Engineer: The target is a type II toxin-antitoxin system PemK/MazF family toxin from Pseudomonadota.

Target sequence: MRWWPEPMAGDIAWCHFPDNVHPKPKPRPALIILTKEDDEGRIFVSVAYGTSQKTDRLYRGEFRVTKGEHPAAYASAGLSYDTKFDLSKTLDLPYNDDYFSVPNHAPHGQIPKLGTLHPSMVRIAAAAFAATRKQA

Starting minibinder sequence: NLILEILEKFKKKLQKEFENVEAKDITPADVTFKHDGHKYRLEFVNPGPKEKDIVSVWLYKDGEDIASVTVTLKTVEKGIDKIIELVN

Predicted complex (target, then binder):
């Protein structure tokens, strides 16, 4: 078991999200919302799910990063496809090689990092997160 | 790099069957092609973080996932033939 070094909040990681329905779902971009460290120096992250499916429609708690709308943020995030993130569905995971793998090309070396959320997207992401906390 | 070896074998055989075959070493690495007015895309990934000796190939038709196959270097030709069969 290999534990990865601490990332920064806003990093985009290559994540094999656990799934109760599919035994081996494909890995996806994960937006790291926050990090925690235990007494032994092991890193845990809260992540939001990323998908390239149905990026033309945004539901409450979602925001998207597309090449057309946000070319600098798309590049900064290390994305190869238009992607949306769902901040209504966050998951806490150990930041280790049970869930995170080094993406092809290892764009940031031997760590499971694709890129980082560009500062221009921070307000949009914060608005999406705020929307998840406000119920009818 | 097993993903790229598998991808190259797919690219070479698909080039003989279909139009506009392009391979991109991106994340996930993919091969795109056109057939009968439809756009197809194959995504190449490892099924788990520790499963580096096998590759899952996910087939999309016009942006919709329609199938996946899992291959090794020993089974890649059978996997390619399966993808060609599904497209045709």
């Amino acid at each position: 078991m290999r534990w990865w070094p601490e990332p920064m909040a806003g990093d985009i990681a290559w994540c094999h999200f656990p799934d109760n329905v599919h035994p081996k779902p494909k890995p996806r971009p994960a937006l790291i919302i926050l990090t925690k460290e235990d007494d032994e120096g092991r890193i845990f992250v809260s992540v939001a799910y990323g998908t390239s499916q149905k990026t033309d429609r945004l539901y409450r708690g979602e925001f998207r990063v597309t090449k057309g709308e946000h070319p600098a943020a798309y590049a900064s995030a290390g994305l190869s496809y238009d992607t949306k993130f769902d901040l209504s569905k966050t998951l806490d995971l150990p930041y280790n090689d049970d869930y995170f793998s080094v993406p092809n090309h290892a764009p940031h070396g031997q760590i499971p990092k694709l890129g980082t959320l560009h500062p221009s997207m921070v307000r949009i992401a914060a608005a999406a997160f705020a929307a998840t906390r406000k119920q009818a | 790099n097993l993903i790229l070896e598998i991808l190259e074998k797919f690219k070479k055989k698909l080039q003989k069957e279909f139009e506009n075959v392009e391979a991109k070493d991106i994340t996930p690495a993919d091969v795109t092609f056109k057939h009968d007015g439809h756009k197809y895309r194959l995504e190449f990934v490892n099924p788990g973080p520790k499963e580096k000796d096998i590759v899952s190939v996910w087939l999309y038709k016009d942006g919709e996932d329609i199938a996946s196959v899992t291959v090794t270097l020993k089974t890649v030709e059978k996997g390619i033939d399966k993808i060609i069969e599904l497209v045709n």

Analyst: The structures and binding effects here are computed rather than measured, so they may be mistaken.

Engineer: The first trial is E43S+G63A. The binder's Glu43, on strand 3, forms a salt bridge with the target's Lys26, and its loop residue Gly63 grazes the target's Gln53. What happens?

Analyst: The pair is predicted to weaken binding. The variant has no reliable pose, so its contacts are unknown. Losing the charge pair is a plausible cause, but this trial cannot separate the two mutations.

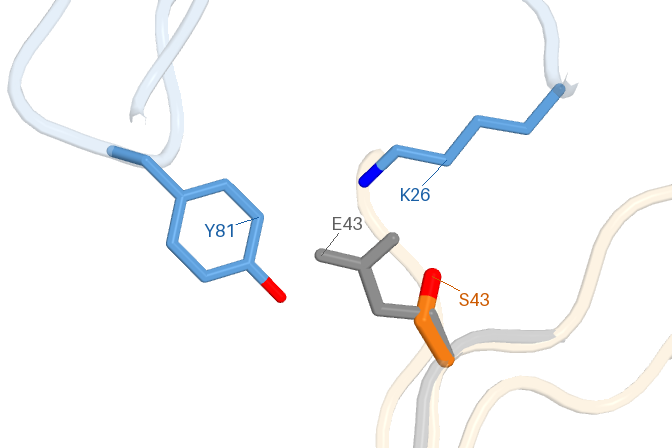
E43S, with the variant laid onto the parent's pose near target Lys26 and Tyr81; in close-ups the old side chain is gray, the new one orange and target residues blue. Each close-up shows one of several predicted models, with close polar atoms joined by dashes; the text follows the consensus of the predictions, so the two can differ.

Engineer: What about A29S? Ala29 lies in a binder loop, just brushing the target's Asn104.

Analyst: It is inferior by the score. Ser29 hydrogen-bonds to Asn104, as does the backbone of the binder's Ile26 now, so the contacts don't explain the loss. A new hydrogen bond need not repay the cost of taking polar groups out of water.

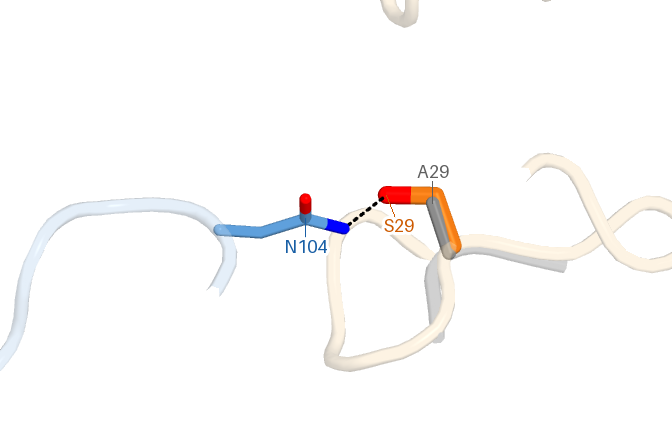
A29S beside target Asn104.

Engineer: Next is N46K+G48K, in another binder loop. Both old residues lightly touch the target's His16, and Asn46 also grazes its Pro27.

Analyst: Together they are predicted to stabilize the complex, and this becomes the parent. The lysines keep the same faint contacts, and binder Ile26 gains a backbone hydrogen bond to target Asn104, though that also appeared with A29S. Added positive charge may suit a loop lying near the target's Asp97 and Asp98, but neither lysine can be credited alone.

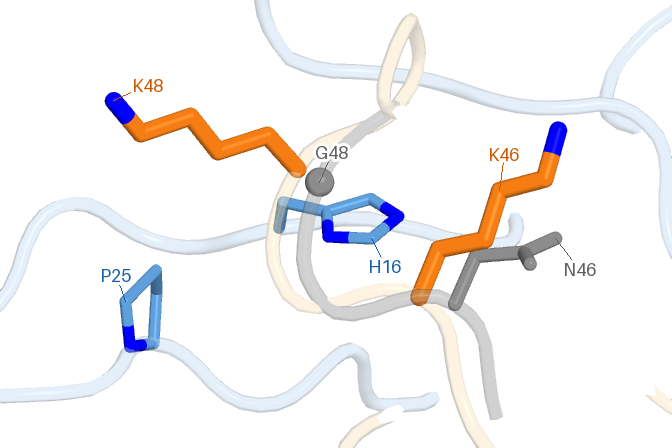
N46K+G48K with target His16 and Pro25.

Engineer: Between those lysines, Pro47 makes only glancing contact with the target's His16 and Pro25. How does P47Y fare?

Analyst: The mutation is predicted to destabilize the complex. Tyr47 merely grazes His16, and the binder's Lys50 loses its salt bridge to the target's Asp97. Proline restricts the backbone, so it probably holds this loop in a useful shape.

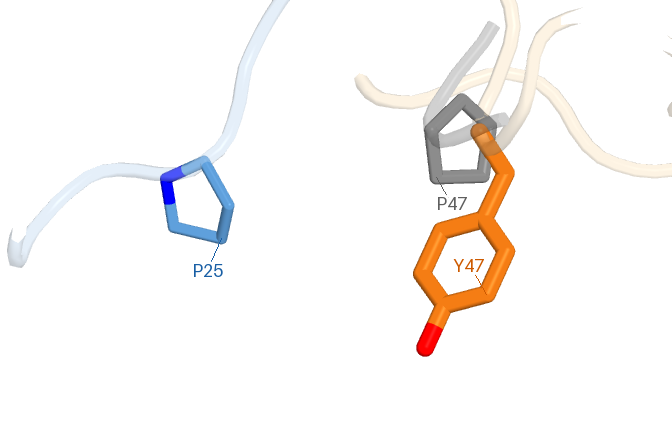
P47Y near target Pro25.

Engineer: And K50A? The binder's Lys50 rests against the target's Asp97 and forms salt bridges with both Asp97 and Asp98.

Analyst: Predicted binding weakens. Ala50 hardly reaches Asp97, and the salt bridges are gone. This acidic target loop seems to want a long, positively charged partner.

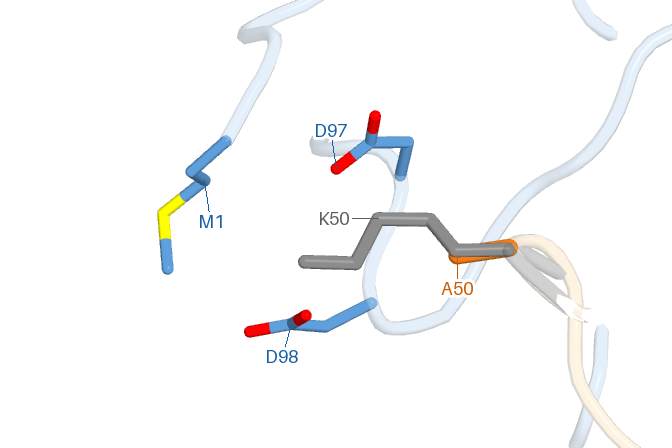
K50A with target Met1, Asp97 and Asp98.

Engineer: E43K changes the binder glutamate that pairs with the target's Lys26. What is the result?

Analyst: It is far inferior by the score, and no dependable pose emerges. The likely reason is that the reversal both removes a salt bridge and sets one positive charge against another.

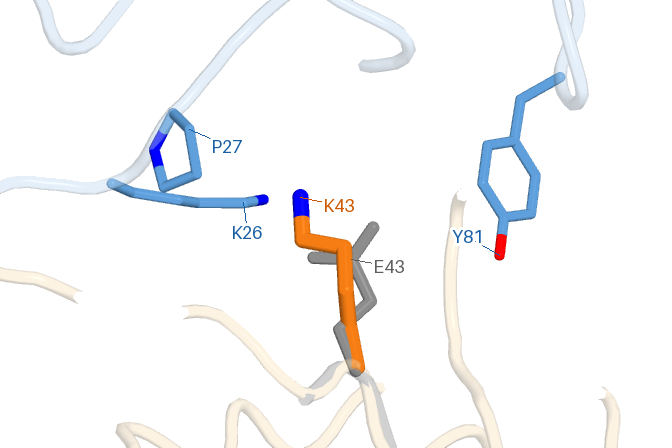
E43K, with the variant laid onto the parent's pose near target Lys26, Pro27 and Tyr81.

Engineer: On binder strand 4, Tyr60 hydrogen-bonds to the target's Lys26 and lies against its Gln53. What does Y60D do?

Analyst: It is predicted to strengthen binding and is carried forward. Asp60 hydrogen-bonds to Gln53, and the binder's Asp65 gains a salt bridge to Lys26, although binder Arg41 loses its hydrogen bond to target Tyr81. Replacing the bulky ring with a small acid may give Lys26 a more negative setting and room to reach Asp65.

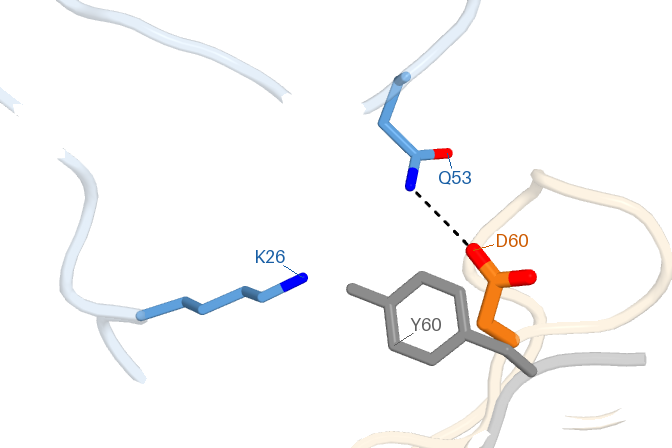
Y60D with target Lys26 and Gln53.

Engineer: In this parent, binder Glu43 still pairs with target Lys26. How about E43M?

Analyst: That is predicted to destabilize the complex severely. Met43 leans on the target's Tyr81 but cannot form the salt bridge. Serine, lysine and methionine all lack the negative charge, and every variant carrying one ranks lower, which suggests the charge is what matters. Asp65 apparently cannot stand in for it.

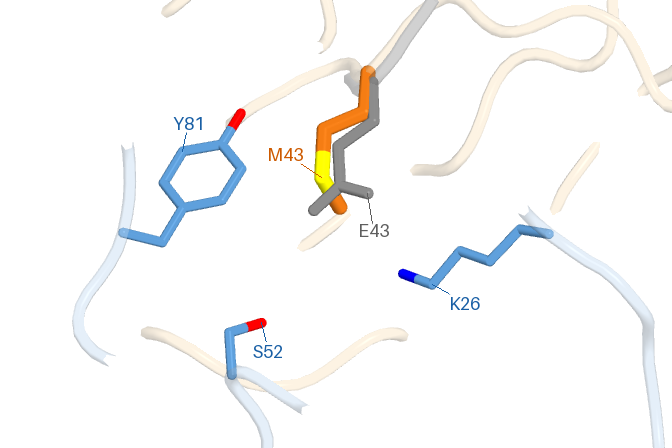
E43M with target Lys26, Ser52 and Tyr81.

Engineer: Then comes I3L. Ile3, in the binder's first helix, has no lasting contact with the target.

Analyst: This variant is superior by the score and becomes the parent. Leu3 has no lasting contact either, so the interface offers no explanation. Leucine generally suits a helix better than isoleucine, which could help the binder's own fold.

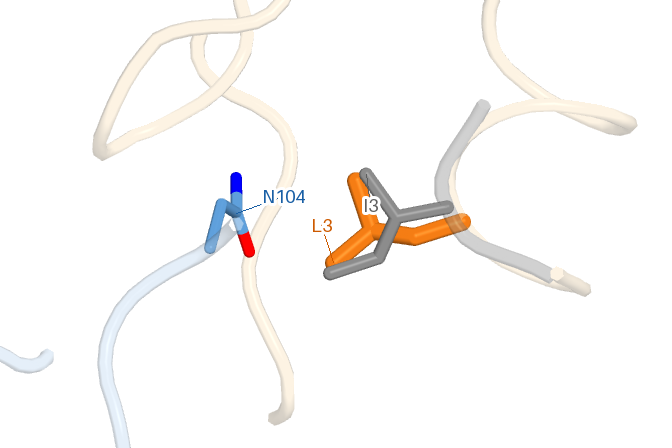
I3L with target Asn104.

Engineer: What about I26G? In its binder loop, Ile26 presses its side chain against the target's Ser80 and hydrogen-bonds through its backbone to the target's Asn104.

Analyst: The prediction is weaker binding. Gly26 retains the backbone bond but has no side chain to cover Ser80. The lost packing, perhaps along with a floppier loop, probably accounts for the drop.

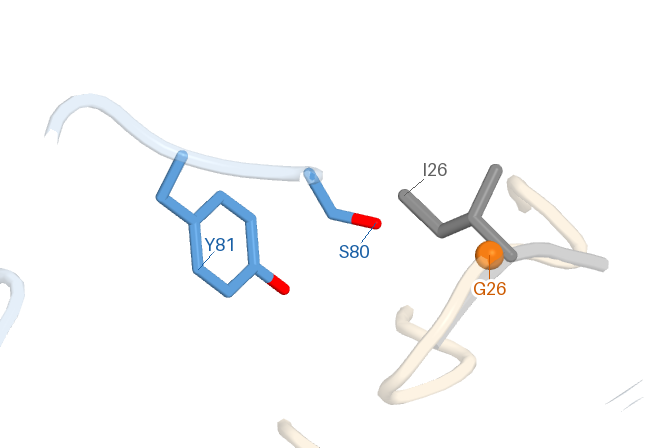
I26G with target Ser80 and Tyr81.

Engineer: Nearby, the binder's Pro28 nestles against the target's Trp14 and Tyr81. How does P28Q turn out?

Analyst: It is predicted to weaken binding greatly. Gln28 still touches both rings, and adds packing on target Ser80 and hydrogen bonds with Ser80 and Tyr81. Binder Asp25 and Asp30 gain contacts too. However, the binder's Thr27 loses its packing on Trp14 and its hydrogen bonds to Ser80 and Asn104 of the target. I infer that proline both suits the aromatic surface and positions its neighbour.

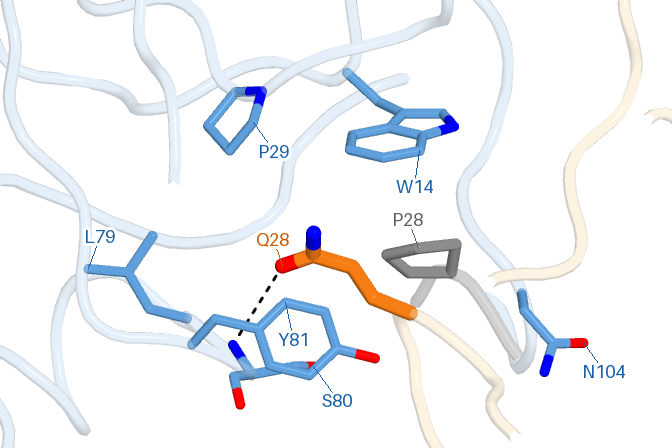
P28Q with target Trp14, Pro29, Leu79, Ser80, Tyr81 and Asn104.

Engineer: T27N changes that neighbour. Thr27 sits against the target's Trp14, Pro103 and Leu114, and hydrogen-bonds through its own backbone to Ser80 and to the backbone of Asn104.

Analyst: By the score, it is inferior by a wide margin. Asn27 keeps those hydrogen bonds and the Leu114 contact and adds contacts with target His105, but leaves Trp14 and Pro103. Binder Asn1 and Asp25 gain bonds to Asn104, while Asp25 loses its side-chain hold on His105 and Ile26 its backbone bond to Asn104. Threonine's methyl group probably fits this nonpolar patch in a way that an amide cannot.

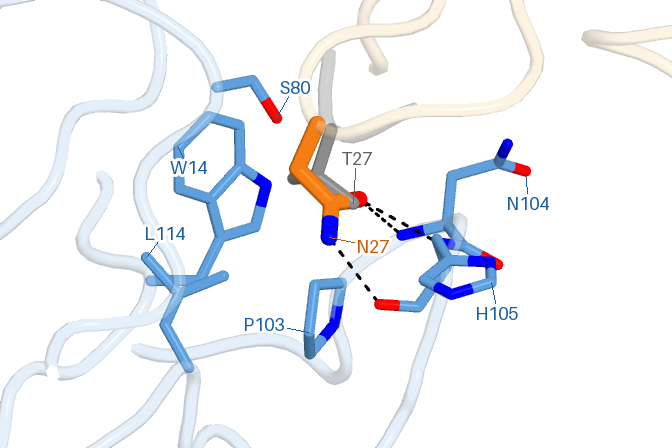
T27N with target Trp14, Ser80, Pro103, Asn104, His105 and Leu114.

Engineer: What if I26G+P28Q come together? In the parent, Ile26 contacts the target's Ser80 and Asn104, and Pro28 its Trp14 and Tyr81.

Analyst: The combination is predicted to destabilize the complex, though less sharply than P28Q alone. Gly26 keeps its backbone bond, and Gln28 lies against Trp14, Ser80 and Tyr81. Binder Thr27 shifts toward the target's Pro107, giving up Trp14, Pro103 and its bond to Ser80. Glycine may let the loop accommodate glutamine somewhat, but Thr27 is again displaced.

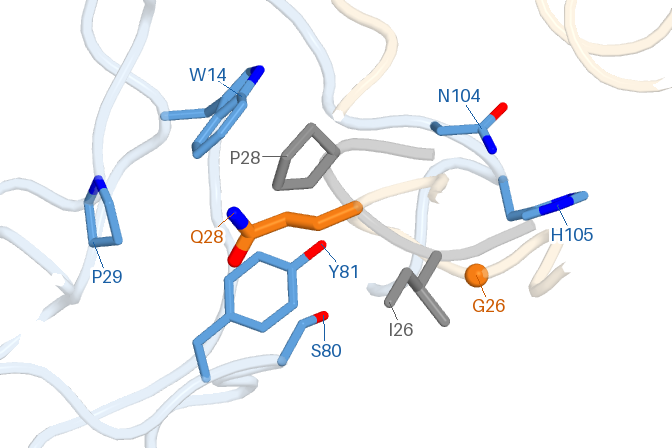
I26G+P28Q with target Trp14, Pro29, Ser80, Tyr81, Asn104 and His105.

Engineer: And E51I? The binder's loop residue Glu51 pairs with target Lys24 in the starting design, but has no persistent contact in the current parent.

Analyst: Predicted binding is essentially unchanged, and the parent stays. Ile51 also makes no persistent contact, while binder Trp58 trades packing on target Lys24 for His22. The acid at position 51 appears dispensable by now.

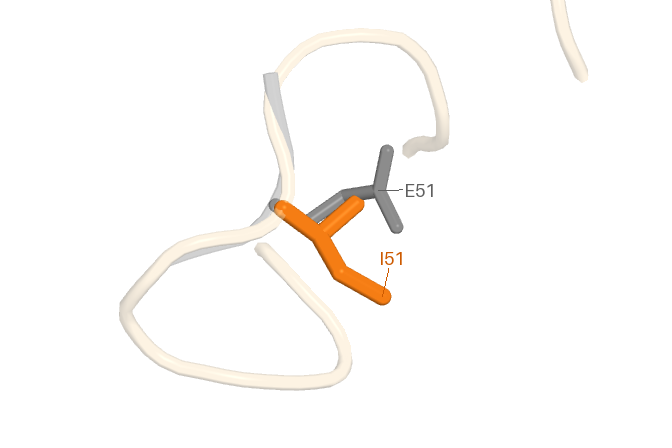
E51I, with no target residue close enough to be drawn.

Engineer: K46N+P47Y restores the binder's original Asn46 and puts tyrosine beside it. Lys46 skims the target's His16 and Pro27, and Pro47 skims His16.

Analyst: This pair is inferior by the score. Both new residues only brush His16. Binder Pro49 loses its packing on target Phe100, and binder Glu43 its packing on target Tyr81. That fits a loop altered by losing Pro47, but since P47Y already ranked lower alone, it doesn't establish what Lys46 contributes.

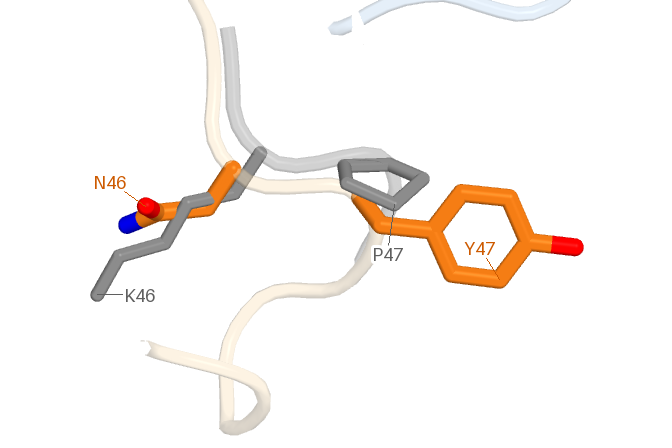
K46N+P47Y, with no target residue close enough to be drawn.

Engineer: How about N1D+I26G? The binder's Asn1 makes no stable target contact in the parent, while Ile26 meets the target's Ser80 and Asn104.

Analyst: These are predicted to weaken binding. Asp1 finds no stable partner, and Gly26 again keeps the Asn104 bond without the Ser80 packing. The result resembles I26G alone, with no sign that N1D compensates.

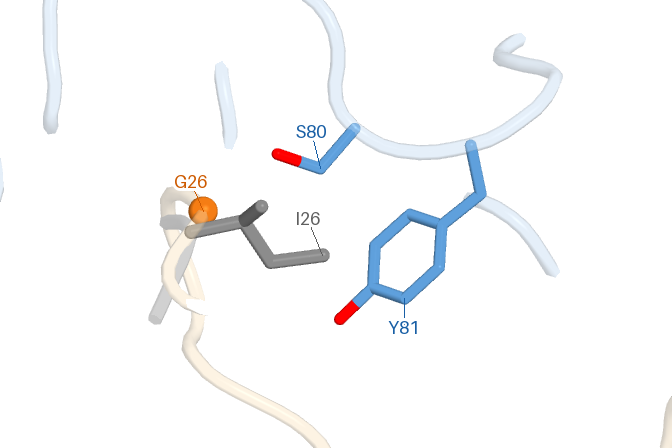
I26G with target Ser80 and Tyr81.

Engineer: Which design comes out best overall?

Analyst: The one carrying I3L+N46K+G48K+Y60D. It is far superior to the start by the score, and its interface is predicted with confidence.

Final sequence: NLLLEILEKFKKKLQKEFENVEAKDITPADVTFKHDGHKYRLEFVKPKPKEKDIVSVWLDKDGEDIASVTVTLKTVEKGIDKIIELVN

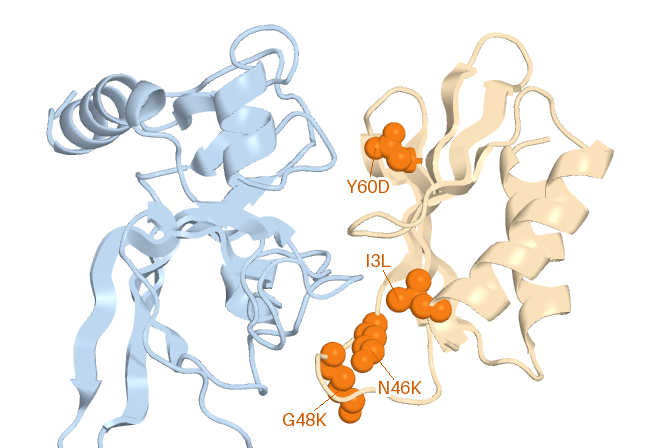
The whole final complex, with the target pale blue, the binder pale orange and side chains that differ from the start as orange spheres.

Engineer: So what does this target want from a binder?

Analyst: The predictions favor a snug loop against the target's Trp14, Ser80, Tyr81, Pro103 and Leu114. On the binder, that means a nonpolar side chain like isoleucine at 26, a small branched threonine at 27 and a rigid proline at 28, with backbone hydrogen bonds to target Ser80 and Asn104.

They also favor matched charges. The target's Lys26 wants the binder's Glu43, supported by Asp65, with a small acid at 60 bonding to target Gln53. The target's Asp97 and Asp98 want the binder's Lys50, in a loop that keeps Pro47 and benefits from the lysine pair at 46 and 48. Binder Asp25, Pro49 and Trp58 also contact the target, but their alternatives are untested. Away from the interface, leucine is preferred at position 3, and position 51 tolerates isoleucine.

The predictions argue against a neutral or positive residue at 43, shortening 26 or 50, replacing the prolines at 28 or 47, and trading close packing at 27 or 28 for extra hydrogen bonds.